# A nanobody against a Pseudonocardia transthyretin/hydroxyisourate hydrolase domain-containing protein

Target sequence: MTLTLRVYDLLHGRPAAEVQARMEYEVDGCWELARVALTDGTGLLTETGPDRHRLPVRIVIDARRYFAAQGVAVTTDEITVDAGTAGPGVSRDVVLQIAPHGYAVWTGHSG

Starting nanobody: DVQLQASGGGSVQAGGSLRLSCVASQNVEDFDVIGWYRQVPGSQRERVALIFRDNPIYAGSVEGRFTISRDNAKNSIYLQMNNLKPEDSAVYYCRALGDDDYWGQGTQVTVSS

Modelled complex:
């Protein structure tokens, strides 16, 4: 699986750099942490996931950490995005727009 | 087809140690998930320890006492079980999750007080 996350900061009108995200996969009914990473200077994060078996995948974004580093108080806890099922040849695109008190998510695939 | 052969079970007194081995018929790096489960008669199989994306994952009841490891050259995974308790008594199965879900035969672990 290839998963692309792009995060945009609606408050400042720019890509959201250094946003912490954790990628989790469901194994035996439990969400297991695979990776923690930060978005780059363009708000981009790429995950290369399981390519043998089909596992449900989610991304958990710490928008609070991002805005707190800028002195901005938020009401949103973690944002959880269902990114579908990992597996052979799967490609997923997730676009996340974040603000202090809300967010919007678009998901799709390219192939 | 994938074959998994588990060994190393036996009887031990509480506080003792055992090491389980599982040999796969192919490279163990080719699986998304590989590890150990156990079953007591009348219960469902429960997770013991897995390797997922090179990260070990442990059931809370065995964390700090059991260690899973992998030897790619021998197509094997291991479970080092230390400070064994009577509640660890079960049949232990190795499992590999790749293009399909593969299970080995069990190996009995018996821990006496």

The site on this Pseudonocardia protein comprised the strands carrying Tyr25, Val27 and Glu32 to Ala34, the loop residue Asp28 between them, and a nearby stretch from Glu47 to Leu55. Numbering is sequential along each chain and follows no antibody scheme. All structures were predicted, and the binding outcomes came from rating those modelled interfaces, with nothing measured.

At the start, the binder's CDR1 met the target's Pro50 to His53 loop through Asp30 and Asp32, while its Val33 rested on target Val27. In CDR2, Phe52 covered the target strands, Ile57 lay against target Glu32, and Arg53 formed a salt bridge with target Glu47. CDR3 reached target His53 through Leu97 and Gly98. Binder Tyr37, Arg47 and Arg95 gathered around target Asp28.

Each mutant was compared with the parent, meaning the best design up to that point. All changes were in the binder.

## The CDR2 and CDR3 contacts

Asp30Glu/Leu50Val/Ile57Glu was predicted to impair binding severely. In the parent, binder Asp30 made a backbone hydrogen bond to target Arg52, Leu50 grazed target Val27 and Asp28, and Ile57 leaned on target Glu32. The mutant could not be placed reliably. Repulsion between the new Glu57 and target Glu32 was plausible, but the changes were not separated.

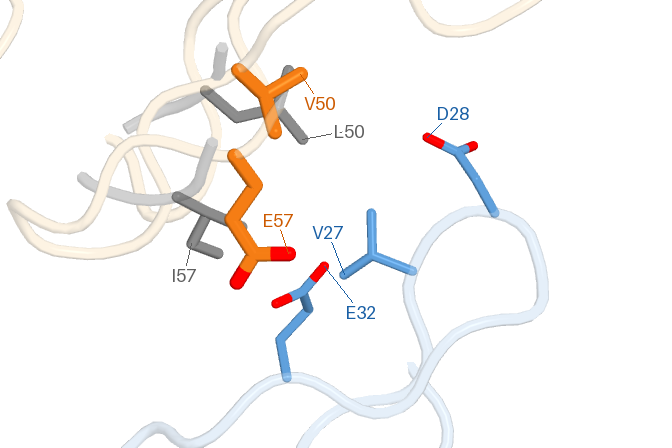
Ile57Glu and Leu50Val near target Val27, Asp28 and Glu32, with old side chains in gray, new ones in orange and target residues in blue. Dashes in these pictures mark polar contacts in a single prediction; the text goes by what most predictions agree on, which may be fewer bonds.

Leu97Phe was a poorer predicted binder. The leucine had rested against target His53, and with phenylalanine the complex had no dependable pose from which to read a cause.

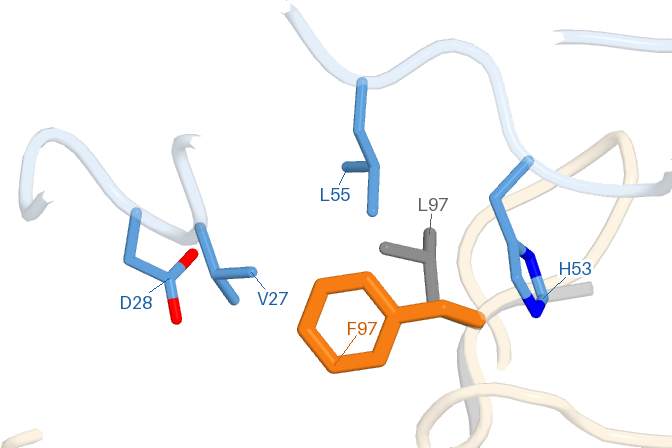
Leu97Phe with target Val27, Asp28, His53 and Leu55.

For Phe52Asp/Ile57Val/Asp100Glu, the predicted effect was strongly negative. Binder Phe52 had covered target Tyr25, Val27, Glu32 and Ala34, with Ile57 also on that glutamate, while Asp100 only brushed target His53. No convincing complex emerged. A carboxylate probably suited this largely nonpolar patch with its acidic edge badly, although the other changes may have contributed.

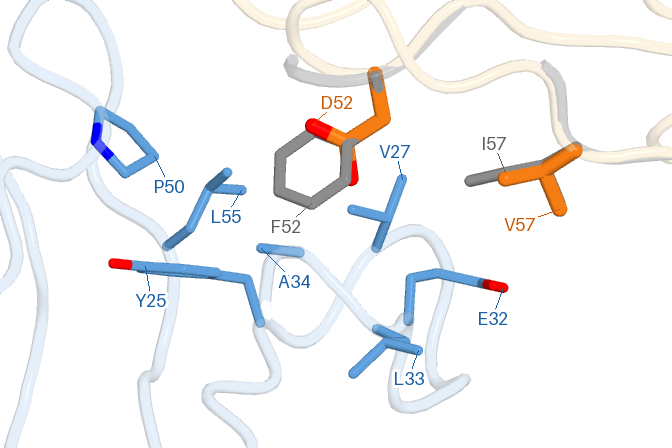
Phe52Asp and Ile57Val laid onto the parent's pose, with target Tyr25, Val27, Glu32 and Ala34.

Asp54Glu was predicted to be harmless but brought no gain. Neither acid kept a steady hold on the target, and the change was not retained.

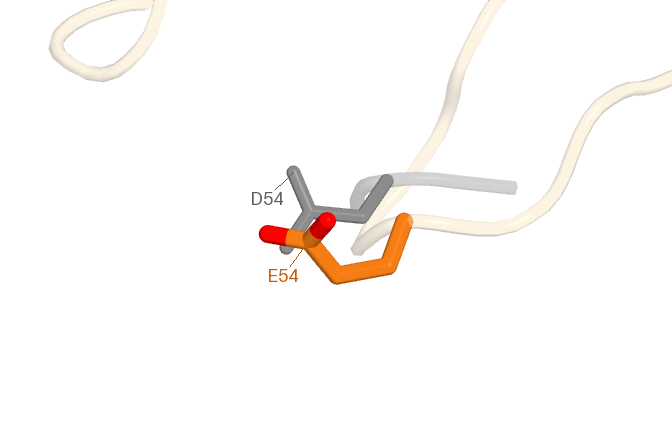
Asp54Glu, with no target residue near enough to draw.

Asn55Phe was predicted to diminish binding. The asparagine had skimmed target Leu33, and the mutant's placement was too uncertain to explain the loss. The starting design remained the parent.

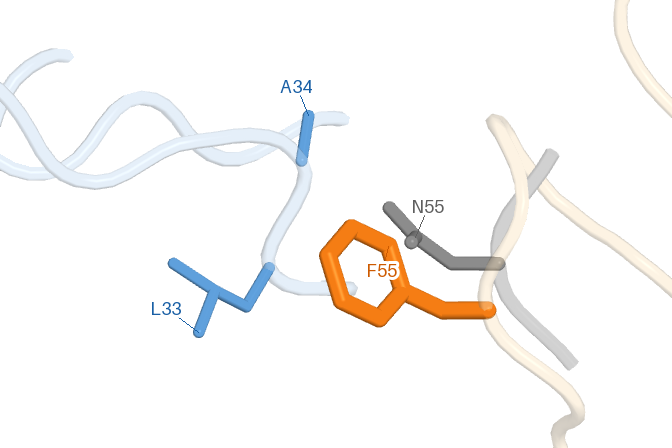
Asn55Phe beside target Leu33 and Ala34.

Phe52Val/Asn55Phe/Ile57Lys was predicted to boost binding and became the parent. Binder Val52 kept contact with target Tyr25, Glu32 and Ala34 but gave up Val27. Phe55 spread over target Leu33, Ala34 and Arg35, and Lys57 replaced simple packing on target Glu32 with a salt bridge. Target Tyr25 also gained packing from binder Asp32 and a hydrogen bond from binder Arg53, while Asp32 lost its bond to the target His53 backbone.

Since Phe55 alone had been unfavorable, its effect seemed to depend on its neighbors. Perhaps the smaller Val52 let CDR2 settle so that both the ring and the lysine found partners.

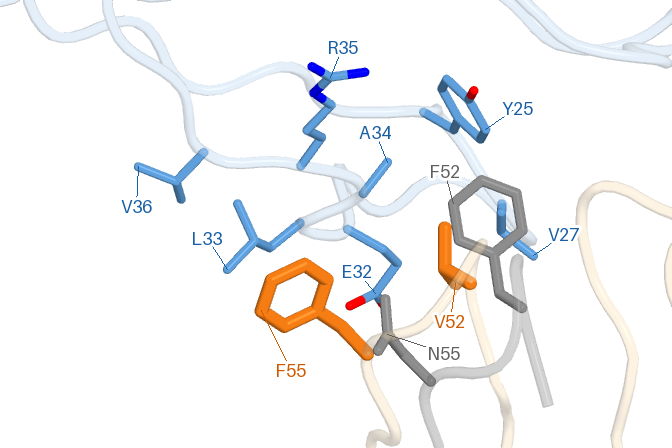
Phe52Val and Asn55Phe against target Tyr25, Val27 and Glu32 to Val36.

## Around target Tyr25 and Ala34

Arg53Val left predicted binding about the same and was not kept. Binder Arg53 had packed against target Tyr25 and Ala34, hydrogen bonded to the tyrosine and paired with target Glu47. Valine lost the polar links but kept the packing and reached target Arg35, while binder Asp99 gained a backbone hydrogen bond with target Arg52. The charge at position 53 therefore appeared dispensable.

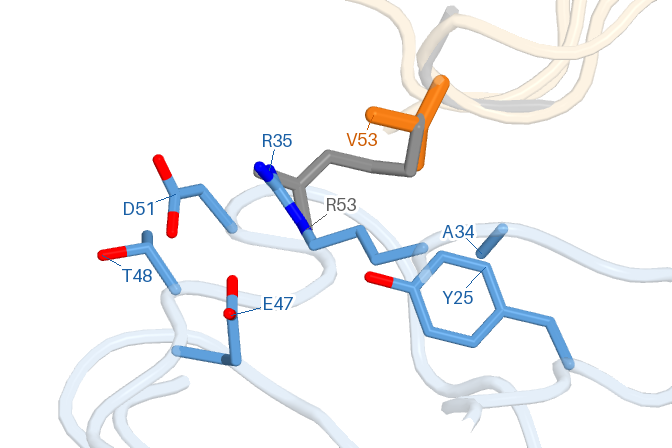
Arg53Val with target Tyr25, Ala34, Arg35 and Glu47.

The predicted effect of Val33Leu/Asp54Ile/Asp100Ser was neutral, so the parent stood. Binder Leu33 sat on target Val27 as valine had, and the other two changes removed only glancing contacts. Binder Asp32 traded packing on target Tyr25 for His53, and binder Asp30 settled against target Arg52.

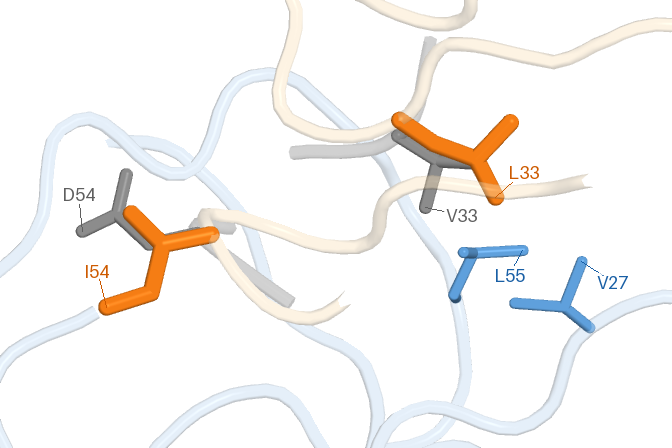
Val33Leu and Asp54Ile with target Val27 and Leu55.

Arg53Leu was predicted to be harmful. Of the arginine's contacts, leucine kept only the packing against target Tyr25, and binder Asp32 came away from that ring. Unlike valine, leucine missed target Ala34, which may have left nothing to offset the lost polar links.

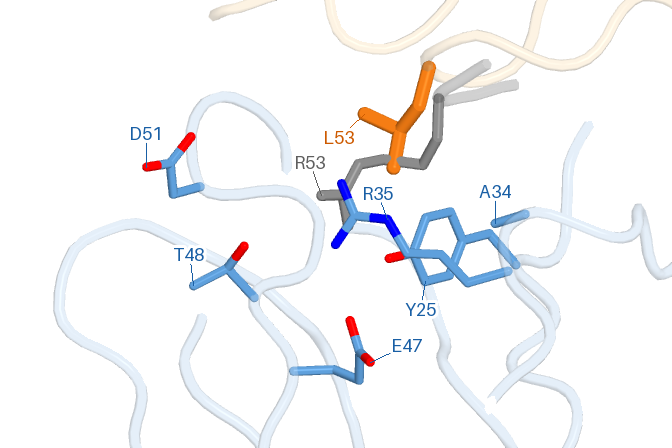
Arg53Leu among target Tyr25, Ala34, Arg35 and Glu47.

Glu29Ser/Val52Phe/Phe55Asn was a much poorer predicted binder. Position 29 had no stable contact either way. The restored Phe52 added target Pro50 to the valine's partners, but Asn55 only grazed the strand that Phe55 had covered. Target Tyr25 lost its packing with binder Asp32 and its hydrogen bond with binder Arg53. Lys57 was still present, suggesting that the earlier gain needed Val52, Phe55 or both.

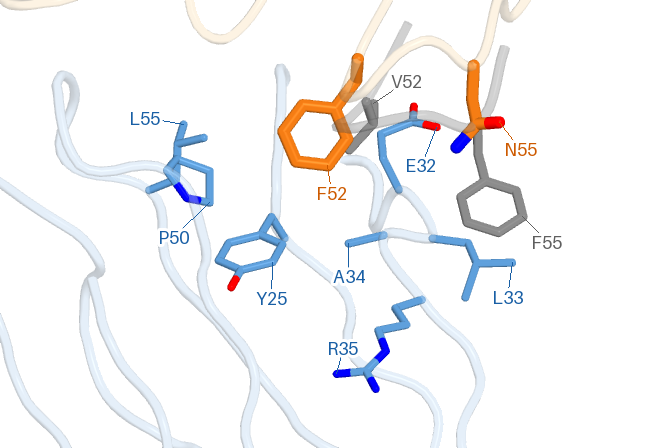
Val52Phe and Phe55Asn with target Tyr25, Glu32 to Arg35, and Pro50.

Arg53Tyr was predicted to impair binding. Tyrosine lay against target Tyr25 and Gly49 and bonded to the Thr48 backbone, giving up target Ala34, Glu47 and the hydrogen bond to Tyr25. Binder Asp32, Arg47 and Leu97 also lost packing. As with leucine, leaving Ala34 and disturbing other contacts seemed the likely cost.

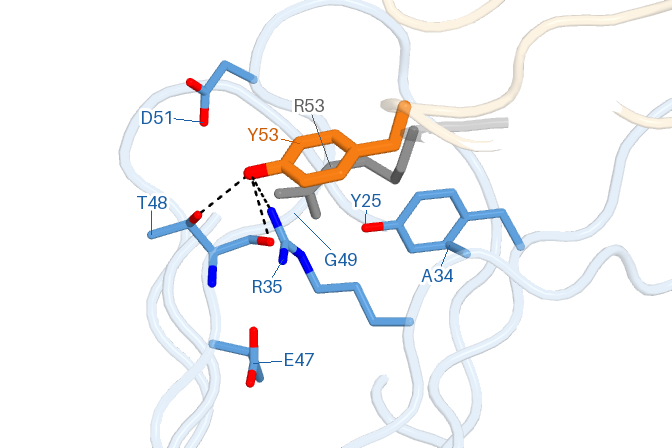
Arg53Tyr with target Tyr25, Ala34, Glu47, Thr48 and Gly49.

Val52Asn was predicted to diminish binding sharply. Asparagine retained the valine's partners and even added hydrogen bonds to the backbone of target Glu32 and Leu33. However, binder Asp30 lost its bond to target Arg52, and binder Asp32 left target Tyr25. Burying a polar amide here probably cost more than the new bonds returned.

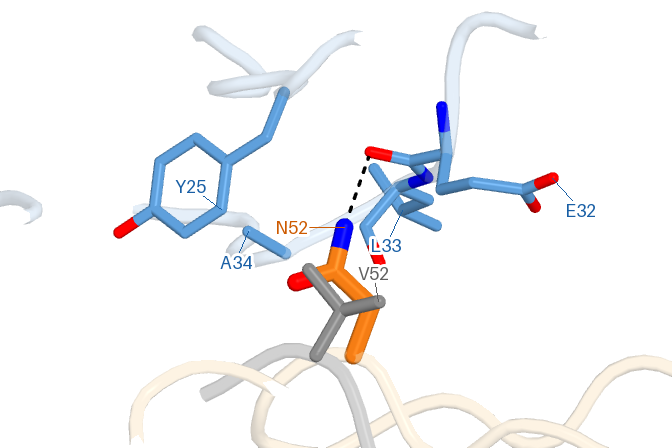
Val52Asn against target Tyr25, Glu32, Leu33 and Ala34.

## The target stretch from Asp51 to Leu55

Leu97Phe, made on the current parent, was predicted to improve binding and was carried forward. Binder Leu97 by now rested on target Leu55, and phenylalanine kept that partner. Binder Asp30 moved against target Asp51 despite their like charges, and its hydrogen bond with target Arg52 became backbone to backbone. Binder Arg47 lost packing on target Asp28.

The same change had been unfavorable in the starting design, where position 97 faced target His53. The CDR2 changes may have shifted the binder enough to offer the larger ring a hydrophobic seat.

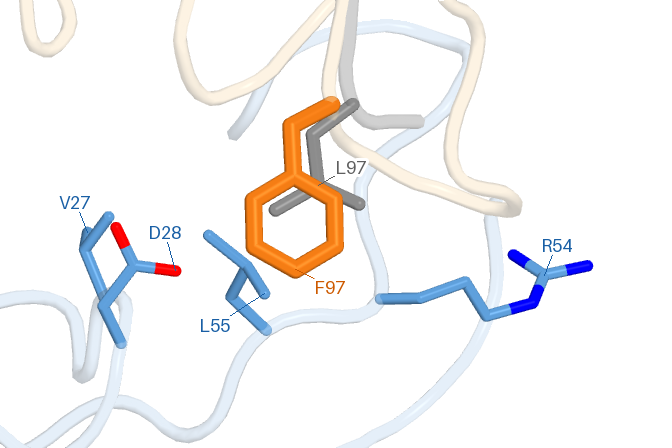
Leu97Phe with target Val27, Asp28, Arg54 and Leu55.

Asp32Tyr/Arg53Val/Phe97Leu was predicted to be very harmful. In this parent, binder Asp32 hydrogen bonded to target His53 and the backbone of Arg54 and Leu55. Tyrosine packed in the same area without those bonds. Binder Val53 held only target Tyr25 and Ala34, Leu97 scarcely reached target Leu55, and Asp30 lost its backbone bond with target Arg52. Because Arg53Val had earlier been neutral, suspicion fell mainly on the other two changes.

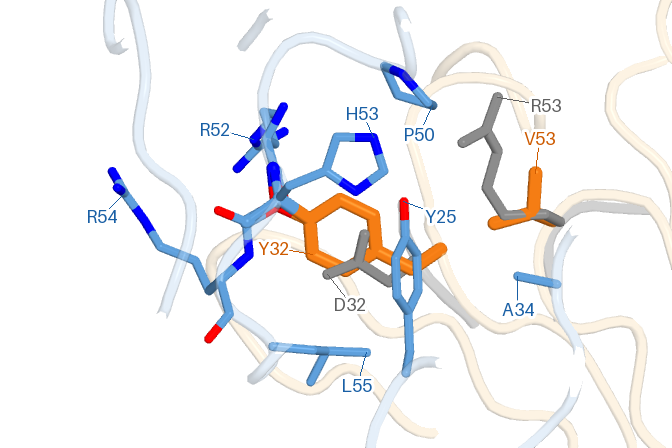
Asp32Tyr and Arg53Val with target Tyr25, Ala34 and Arg52 to Leu55.

Asp32Val alone had a strongly negative predicted effect. Valine preserved packing against target Tyr25, His53 and Leu55 and added Pro50, but its side chain could accept no hydrogen bonds. This pointed to the aspartate's polar links as an anchor that packing could not replace.

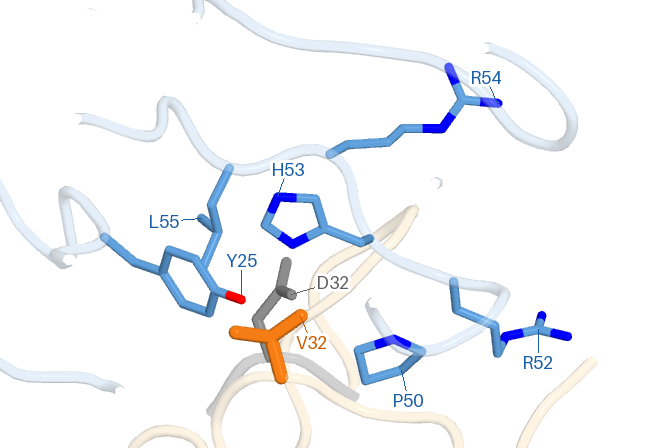
Asp32Val among target Tyr25, Pro50, His53, Arg54 and Leu55.

## The rim and the CDR2 face

Pro56Thr was predicted to be helpful, and the mutant became the parent. Neither residue held a steady contact with the target, so the contacts did not explain the gain. Removing proline may have relaxed the backbone between binder Phe55 and Lys57.

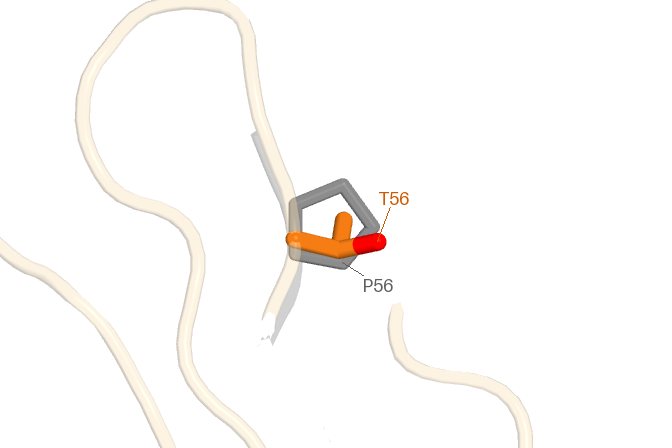
Pro56Thr, with no target residue within drawing range.

Glu29Asp made no appreciable difference to predicted binding and was not adopted. Both acids merely brushed target Pro50, although binder Gln26 picked up packing on target Arg52.

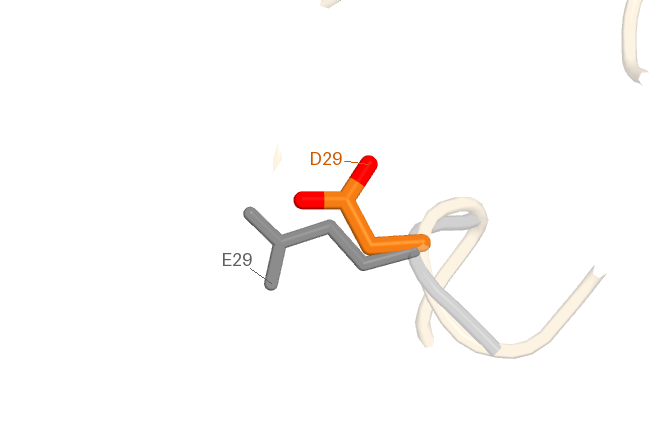
Glu29Asp, with no target residue close enough to show.

Val52Trp was a far poorer predicted binder. Valine had fitted among target Tyr25, Glu32 and Ala34, whereas the tryptophan mutant found no trustworthy pose. The indole was probably too large for that space.

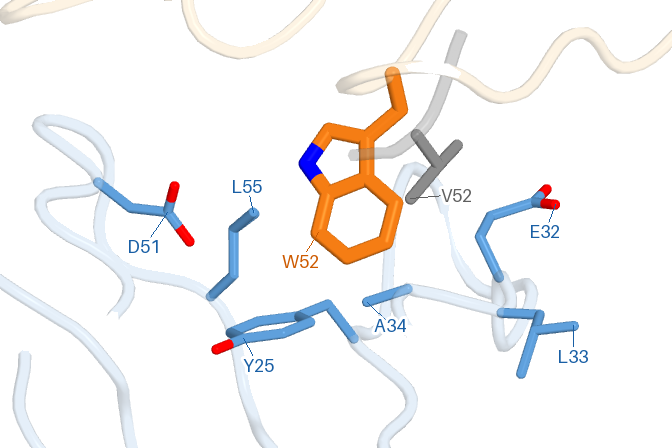
Val52Trp with target Tyr25, Glu32, Leu33 and Ala34.

Arg53His/Phe55Met/Arg95Ser was predicted to impair binding greatly. In the parent, binder Arg53 engaged target Tyr25, Ala34, Arg35 and Pro50, Phe55 lay along target Leu33 to Val36, and Arg95 formed a salt bridge with target Asp28. The mutant could not be positioned with confidence. Losing the salt bridge or the phenyl ring could have mattered, but no single change could be blamed.

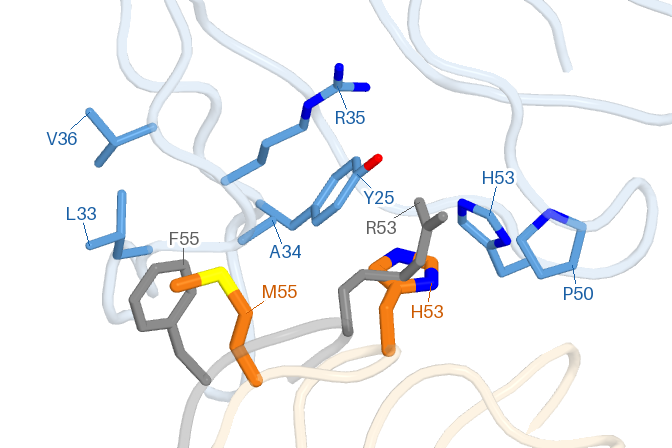
Arg53His and Phe55Met with target Tyr25, Leu33 to Val36, and Pro50.

## The whole interface

The best design was the Pro56Thr mutant, carrying Phe52Val/Asn55Phe/Pro56Thr/Ile57Lys/Leu97Phe in all. It was a far better predicted binder than the start, with a confidently modelled interface.

Final nanobody: DVQLQASGGGSVQAGGSLRLSCVASQNVEDFDVIGWYRQVPGSQRERVALIVRDFTKYAGSVEGRFTISRDNAKNSIYLQMNNLKPEDSAVYYCRAFGDDDYWGQGTQVTVSS

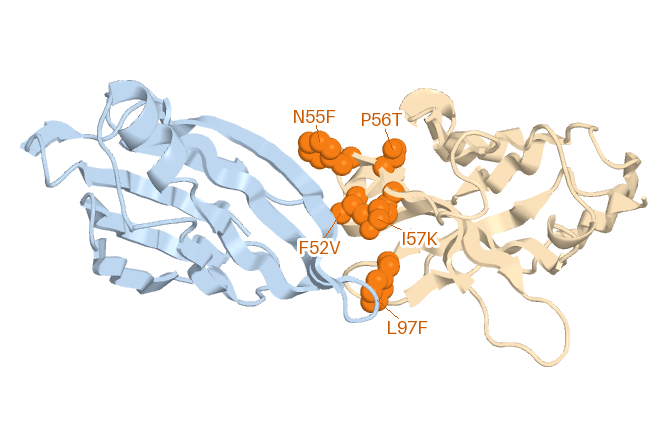
The final complex, with the target in pale blue, the binder in pale orange and side chains that differ from the start as orange spheres.

On the target strands, the predictions favored a small hydrophobic residue at binder position 52, an aromatic at 55 along target Leu33 to Val36, and a lysine at 57 opposite target Glu32, which arrived as a set. With those in place, they favored Phe97 against target Leu55 and threonine over proline at 56. Position 53 accepted arginine or valine, both of which reached target Tyr25 and Ala34.

The clearest polar preference was binder Asp32, bonded to target His53 and the backbone beyond it. The favored design also kept Tyr37, Arg47 and Arg95 around target Asp28, and set Asp1, Asp30, Phe31, Asp99 and Tyr102 around target Arg52, though none of these was changed alone. Binder positions 29, 33, 54 and 100 each tolerated some variation.

The predictions argued against a polar or very bulky residue at binder position 52, leucine or tyrosine at 53, and trading the hydrogen bonds of Asp32 for packing. They also disfavored adding Phe55 or Phe97 without the accompanying CDR2 changes and, less certainly, placing an acid opposite target Glu32.